# Editing a helical minibinder against an archaeal PaREP1/PaREP8 protein

The starting design was a 92-residue minibinder that laid its first two helices against an archaeal PaREP1/PaREP8 family protein from environmental samples. Every structure and binding outcome here was predicted by computer, not measured.

Target, possibly one domain of the protein: MEPADVNDALGRVREALARVLDLYAKGAISIRDGSMERALLELARSLRPMEALVGPQEVVRRPYVGLSTEVELLSGLATALRLRMIQVGKVNVSGVEDFFKRLRDVVERLNSALSGGP

Starting binder: SLRELKTRLLRGVNIAMRLQEKTDPEDREKVVQIYEKAAAATTRGEMLEVAKELKRDVERVMEKYKDDPSIDIKGLREAKKYIEKLIKDLEQ

Folding the sequences together gives this model.
Amino acid sequence: MEPADVNDALGRVREALARVLDLYAKGAISIRDGSMERALLELARSLRPMEALVGPQEVVRRPYVGLSTEVELLSGLATALRLRMIQVGKVNVSGVEDFFKRLRDVVERLNSALSGGP
Amino acid sequence: SLRELKTRLLRGVNIAMRLQEKTDPEDREKVVQIYEKAAAATTRGEMLEVAKELKRDVERVMEKYKDDPSIDIKGLREAKKYIEKLIKDLEQ
Repeated sequence: MEPADVNDALGRVREALARVLDLYAKGAISIRDGSMERALLELARSLRPMEALVGPQEVVRRPYVGLSTEVELLSGLATALRLRMIQVGKVNVSGVEDFFKRLRDVVERLNSALSGGP
Repeated sequence: SLRELKTRLLRGVNIAMRLQEKTDPEDREKVVQIYEKAAAATTRGEMLEVAKELKRDVERVMEKYKDDPSIDIKGLREAKKYIEKLIKDLEQ
């Protein structure tokens, strides 16, 4: 694994996370016009290279030590939320709301870890 | 380690969920519920139970969508192999 590939992947994850957070505040409009679904898809896609980079034990780097579980949790939350949003027109909104709360918590922890300075 | 096993379980569930974007709503809900169990699992026994449930769900989806070209059956077969390896490691 090259360091440039990891840094590029982190950058894309940060951008996708920021977009999801921005759209989350817009609520029903972002769901209705499909922008949240697209943002969650882009987040899930941005996390797949990270899964490859942090998944195999032979590729562990600072600051990525210990992040593999969080990356998989976040990837799963983004995917699960998107799958439930496809159903939302006829489904319990509180189930979606709980996923957003968990997504926000995980995103804030990951964003803090990714933005860590010296 | 237990943390590594959980990461592998979550990865398997994530692959399975991504492969089910075009399945029926009831099938998508089942795999989301399996994700919730995986995220909540804290013991080796819990992880093993979830992995077995995931394998059964993947097998069910492979058979149900056998003739549907919009569903990546080859991907599901690869996910099943991944899950089977994880189950063996969880049983040890």

Binder helix 1 followed the target from loop residue Gly66 along a helical face that included Thr69, Glu72, Leu73 and Gly76. Binder helix 2 covered the target's Leu77, Ala80, Leu83 and Arg84. This was the first working design, meaning the best so far, on which edits were made and against which they were judged.

## Helix 2 and the tip of helix 1

The first design carried Glu29→His/Tyr35→His. Glu29 had formed a salt bridge with target Arg84, while Tyr35 had rested on target Gly76 and Leu77 and hydrogen-bonded to the backbone of Leu73 and Leu77. Predicted affinity came out about level, so neither edit was kept. His29 lay against target Gln87, His35 stayed on Gly76 and Leu77 without the hydrogen bonds, and binder Arg11 reached target Pro56. The lost polar contacts may have been worth little, or been offset.

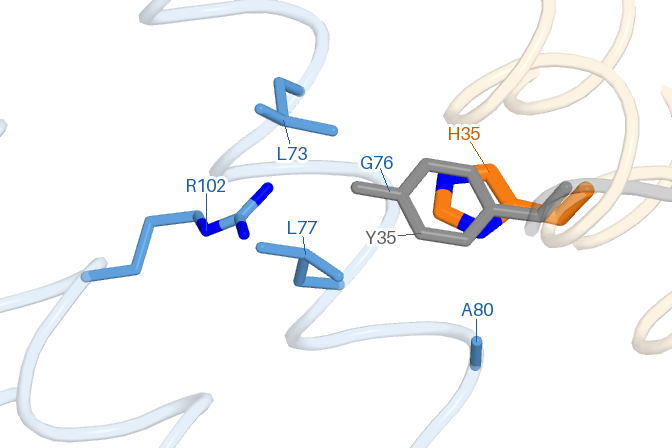
Tyr35→His near target Leu73, Gly76 and Leu77, with the old side chain gray, the new one orange and target residues blue. Here and below, any dashes link polar atoms that lie close in one sampled model; only those that persist from model to model count as bonds in the text.

Next came Arg3→Lys/Glu29→Lys. Arg3 had hydrogen-bonded to the backbone of target Gly66, and Glu29 had paired with Arg84. The mutant was expected to bind much as the working design did, and was set aside. Lys3 kept the backbone bond and touched target Thr69, while Lys29 met target Gln87. Tolerance of a charge reversal suggested that the Glu29 bridge was dispensable.

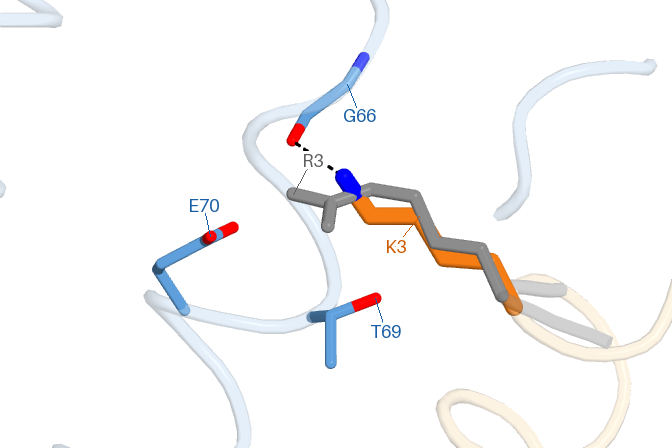
Arg3→Lys beside target Gly66, Thr69 and Glu70.

Glu29→Asp/Gly75→Ala shortened that same acid and changed a binder helix 4 glycine with no lasting target contact. Per the model, binding moved neither up nor down, and the working design stood. Asp29 still reached target Arg84 and Ala75 stayed off the interface, so the target probably saw little difference.

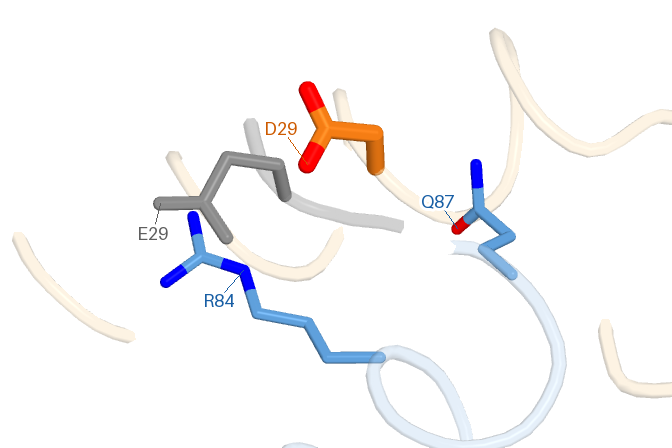
Glu29→Asp beside target Arg84 and Gln87.

Consider Arg3→Tyr, which put a ring in place of the side chain bonded to target Gly66. It tended to leave predicted binding alone and was not retained. Tyr3 leaned on target Gly66 and Thr69 and hydrogen-bonded to Ser68 and Thr69. At an interface edge, such bonds may merely replace bonds to water.

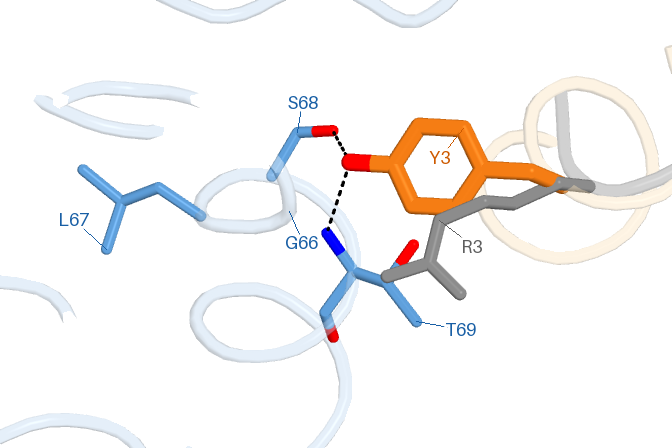
Arg3→Tyr near target Gly66, Ser68 and Thr69.

## Along helix 1 and across to target Arg84

Leu10→Tyr changed a residue that had sat against target Glu72 and Leu73. The result was a tighter predicted binder, and it became the working design. Tyr10 rested on Leu73, and binder Arg18 no longer lay close to target Arg48. The larger ring may have adjusted how the binder sat, easing repulsion between those positive charges.

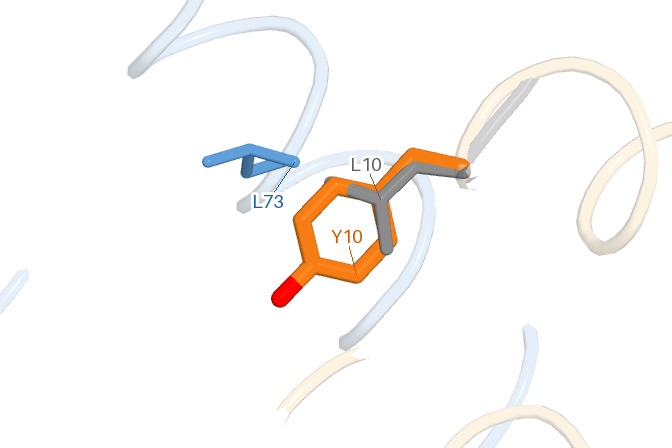
Leu10→Tyr beside target Leu73, with the old binder laid onto the new pose.

Asn14→His replaced a side chain that by now only grazed target Glu72 and Gly76. The variant showed roughly equal predicted affinity, so Asn14 stayed. His14 contacted target Ser75, Gly76 and Thr79, hydrogen-bonding to the last. The cost of stripping water from a polar ring may have cancelled the added contact.

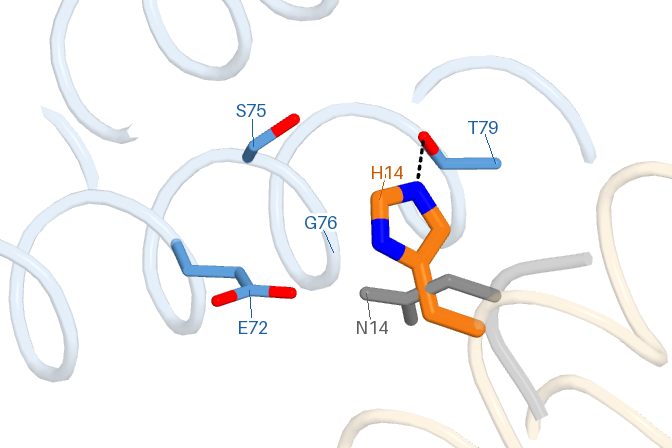
Asn14→His among target Glu72, Ser75, Gly76 and Thr79.

Thr7→Val/Glu36→Ala altered a threonine lying on target Thr69 and a glutamate bridged to target Arg84. This mutant was expected to bind far less avidly than the working design and was dropped. Val7 touched target Ser68 and Thr69, whereas Ala36 made no lasting contact. The missing salt bridge was a plausible cause, though losing the threonine hydroxyl could also have mattered.

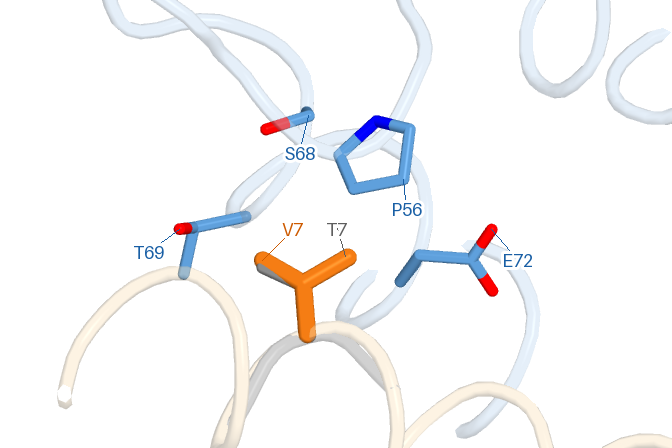
Thr7→Val near target Ser68, Thr69 and Glu72, with the old binder superposed on the new pose.

## The rim and the supporting scaffold

Pro25→Ala changed a residue at the start of binder helix 2 that had brushed target Gln87. Modelled binding moved downward, so proline remained. Ala25 sat more fully against Gln87, but binder Arg18 again approached target Arg48. Proline's rigid backbone may have favored a geometry that kept those charges apart.

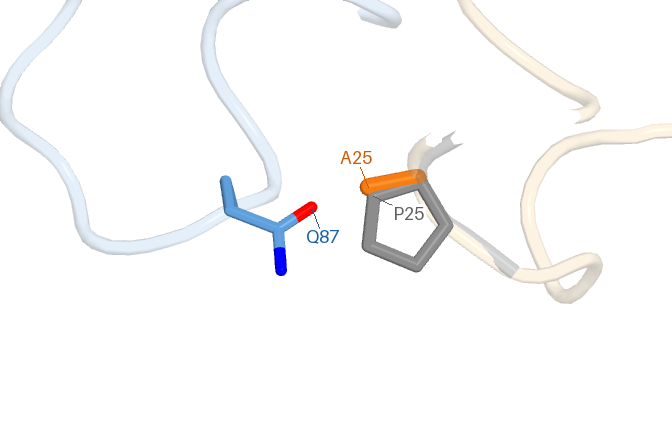
Pro25→Ala beside target Gln87, with the old binder overlaid on the new pose.

Ala79→Leu enlarged a binder helix 4 residue that had no persistent contact with the target. It tended to worsen predicted binding and was discarded. Leu79 was also off the interface, so contacts did not explain the loss; the extra bulk may have disturbed the binder's own packing.

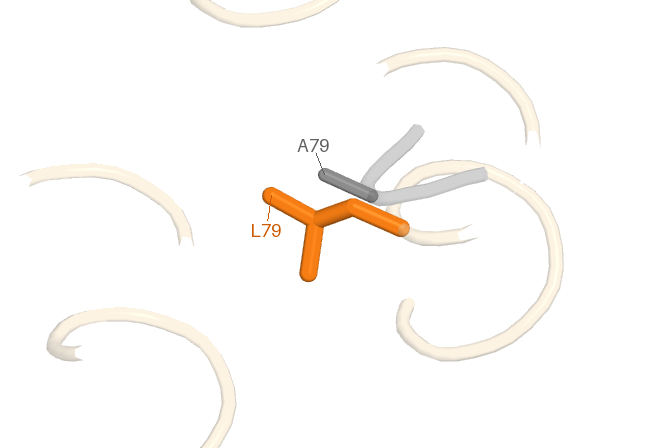
Ala79→Leu, with no target residue close enough to be drawn.

## The central face around target Gly76 and Ala80

The next design was Arg18→Met/Tyr35→Gln. Arg18 had skimmed target Glu37 and Thr79. Tyr35 had covered target Gly76, Leu77 and Ala80 while bonding to the backbone of Leu73 and Leu77. The resulting binder was predicted to be tighter, and both edits entered the working design. Met18 remained as peripheral as the arginine, Gln35 touched only Gly76, and binder Arg3 gained contact with target Thr69. Removing a positive charge or a bulky ring could have helped, but this design could not separate the two.

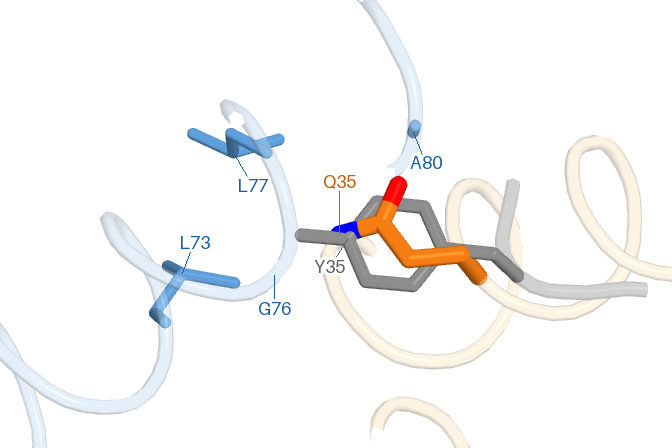
Tyr35→Gln facing target Leu73, Gly76, Leu77 and Ala80.

Val32→Met lengthened a side chain nestled among target Ala80, Leu83 and Arg84. The variant suffered a large loss of predicted affinity and was rejected. It could not be placed reliably on the target, leaving its contacts unknown. The space probably suited compact valine and could not accommodate methionine.

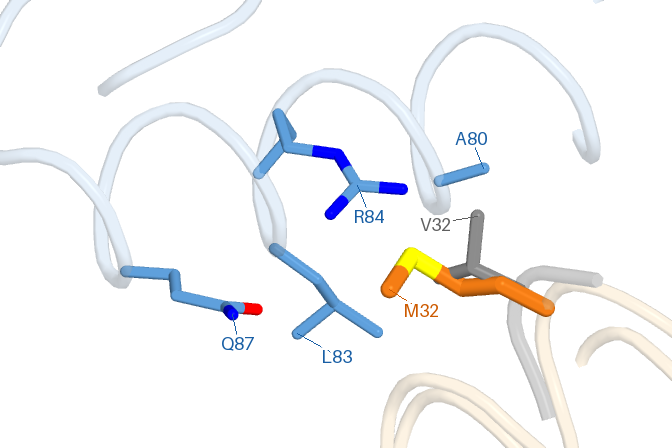
Val32→Met near target Ala80, Leu83 and Arg84.

## The flanks of the site

Arg3→Lys/Gln33→Leu changed an arginine resting on target Gly66 and Thr69 and a glutamine just within reach of target Arg84. Per the model, binding fell, and the pair was not kept. Lys3 held Gly66 but lost Thr69, while Leu33 stayed marginal. Lys3 had been tolerated earlier in a different combination, so neither edit could take the blame alone.

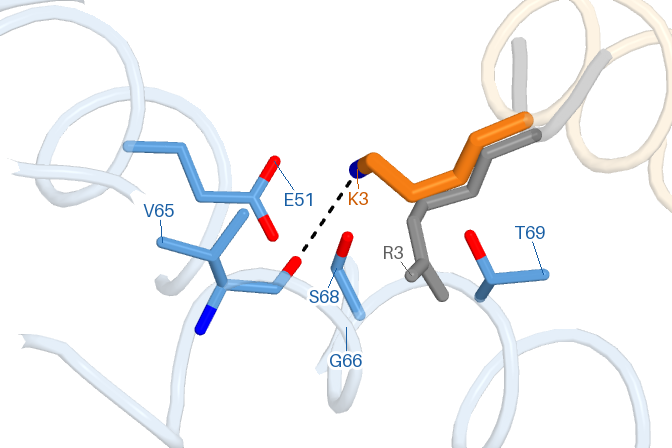
Arg3→Lys near target Val65, Gly66 and Thr69.

Arg28→Phe replaced a residue in light contact with target Leu83, Ile86 and Gln87. It worsened predicted binding sharply, and Arg28 stayed. No trustworthy bound arrangement emerged, so the reason was uncertain. Despite the hydrophobic neighbors, a rigid ring may have fitted poorly where a flexible, charged chain could turn toward water.

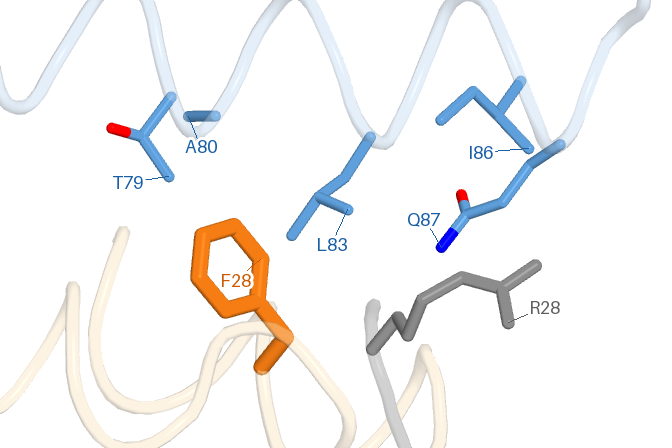
Arg28→Phe near target Leu83, Ile86 and Gln87.

Glu21→Arg reversed the charge of a binder loop residue that had paired with target Arg82 and lain against Leu83. This gave a looser predicted binder, which was set aside. Arg21 made only glancing contact with either residue. Trading an attractive pair for like charges was the likely cause.

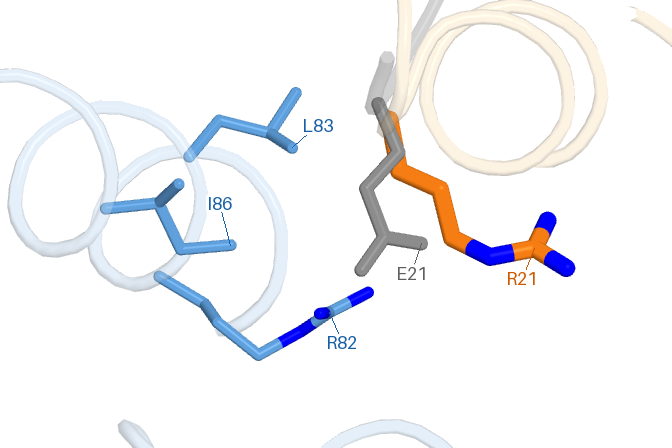
Glu21→Arg beside target Arg82, Leu83 and Ile86.

## Helix 2 opposite target Leu77 and Arg84

Gln35→Tyr put the original ring back where glutamine had touched target Gly76, leaving Met18 in place. Predicted affinity dropped steeply, so Gln35 was retained. Tyr35 recovered its backbone hydrogen bonds and its contacts with target Leu77 and Ala80, while binder Arg3 lost target Thr69. This isolated position 35: with Met18 present, glutamine was strongly favored despite touching less. The ring may have propped the binder in a less favorable position.

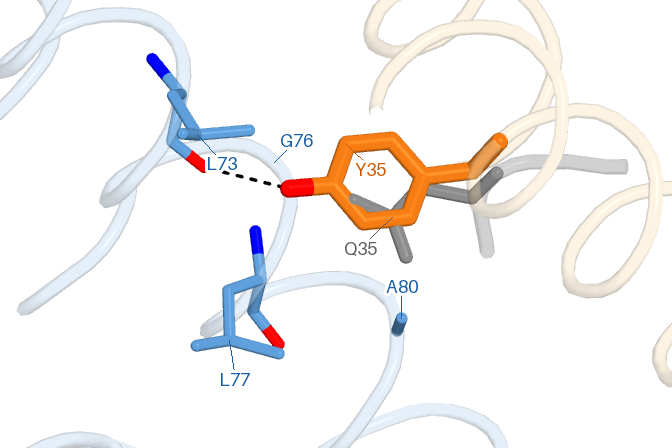
Gln35→Tyr facing target Leu73, Gly76, Leu77 and Ala80.

Glu36→Leu exchanged an acid bridged to target Arg84 for a hydrophobic side chain. The mutant was expected to bind less avidly and was not adopted. Leu36 scarcely reached Arg84. This single edit supported the inference that the salt bridge mattered, in line with the earlier design containing Ala36.

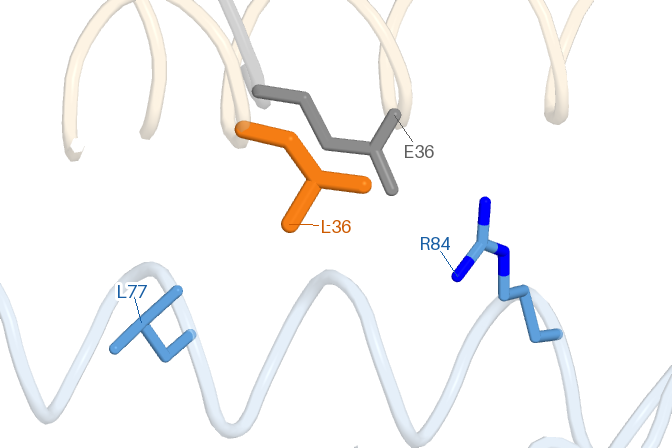
Glu36→Leu beside target Leu77 and Arg84.

## The whole interface

The best design overall carried Leu10→Tyr/Arg18→Met/Tyr35→Gln. It was predicted to bind far better than the start, with a confidently modelled interface.

Final binder: SLRELKTRLYRGVNIAMMLQEKTDPEDREKVVQIQEKAAAATTRGEMLEVAKELKRDVERVMEKYKDDPSIDIKGLREAKKYIEKLIKDLEQ

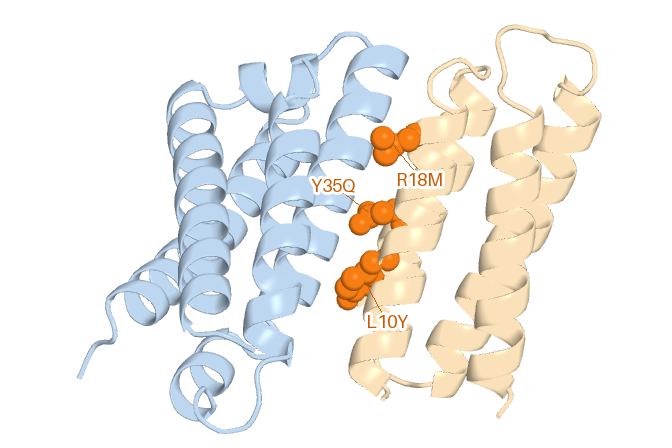
The final complex, with the target pale blue, the binder pale orange and side chains that differ from the start as orange spheres.

The predictions favored a hydrophobic center with carefully sized side chains: aromatic Tyr10 over target Thr69, Glu72 and Leu73, and compact Val32 against target Ala80, Leu83 and Arg84. Opposite target Gly76, they preferred flexible, polar Gln35 to tyrosine. Binder Met17 also covered this face but was never varied, and Met18's own contribution remained unresolved.

Around that center, they favored acids at binder positions 21 and 36, facing target Arg82 and Arg84 respectively. Position 29 was more permissive, and extra hydrogen bonds at positions 3 and 14 brought no predicted gain. The changes to avoid in the binder were a positive charge at 21, loss of the acid at 36, a longer chain at 32 and a ring at 28, along with replacing Pro25 or enlarging Ala79, even though those two had little or no contact with the target.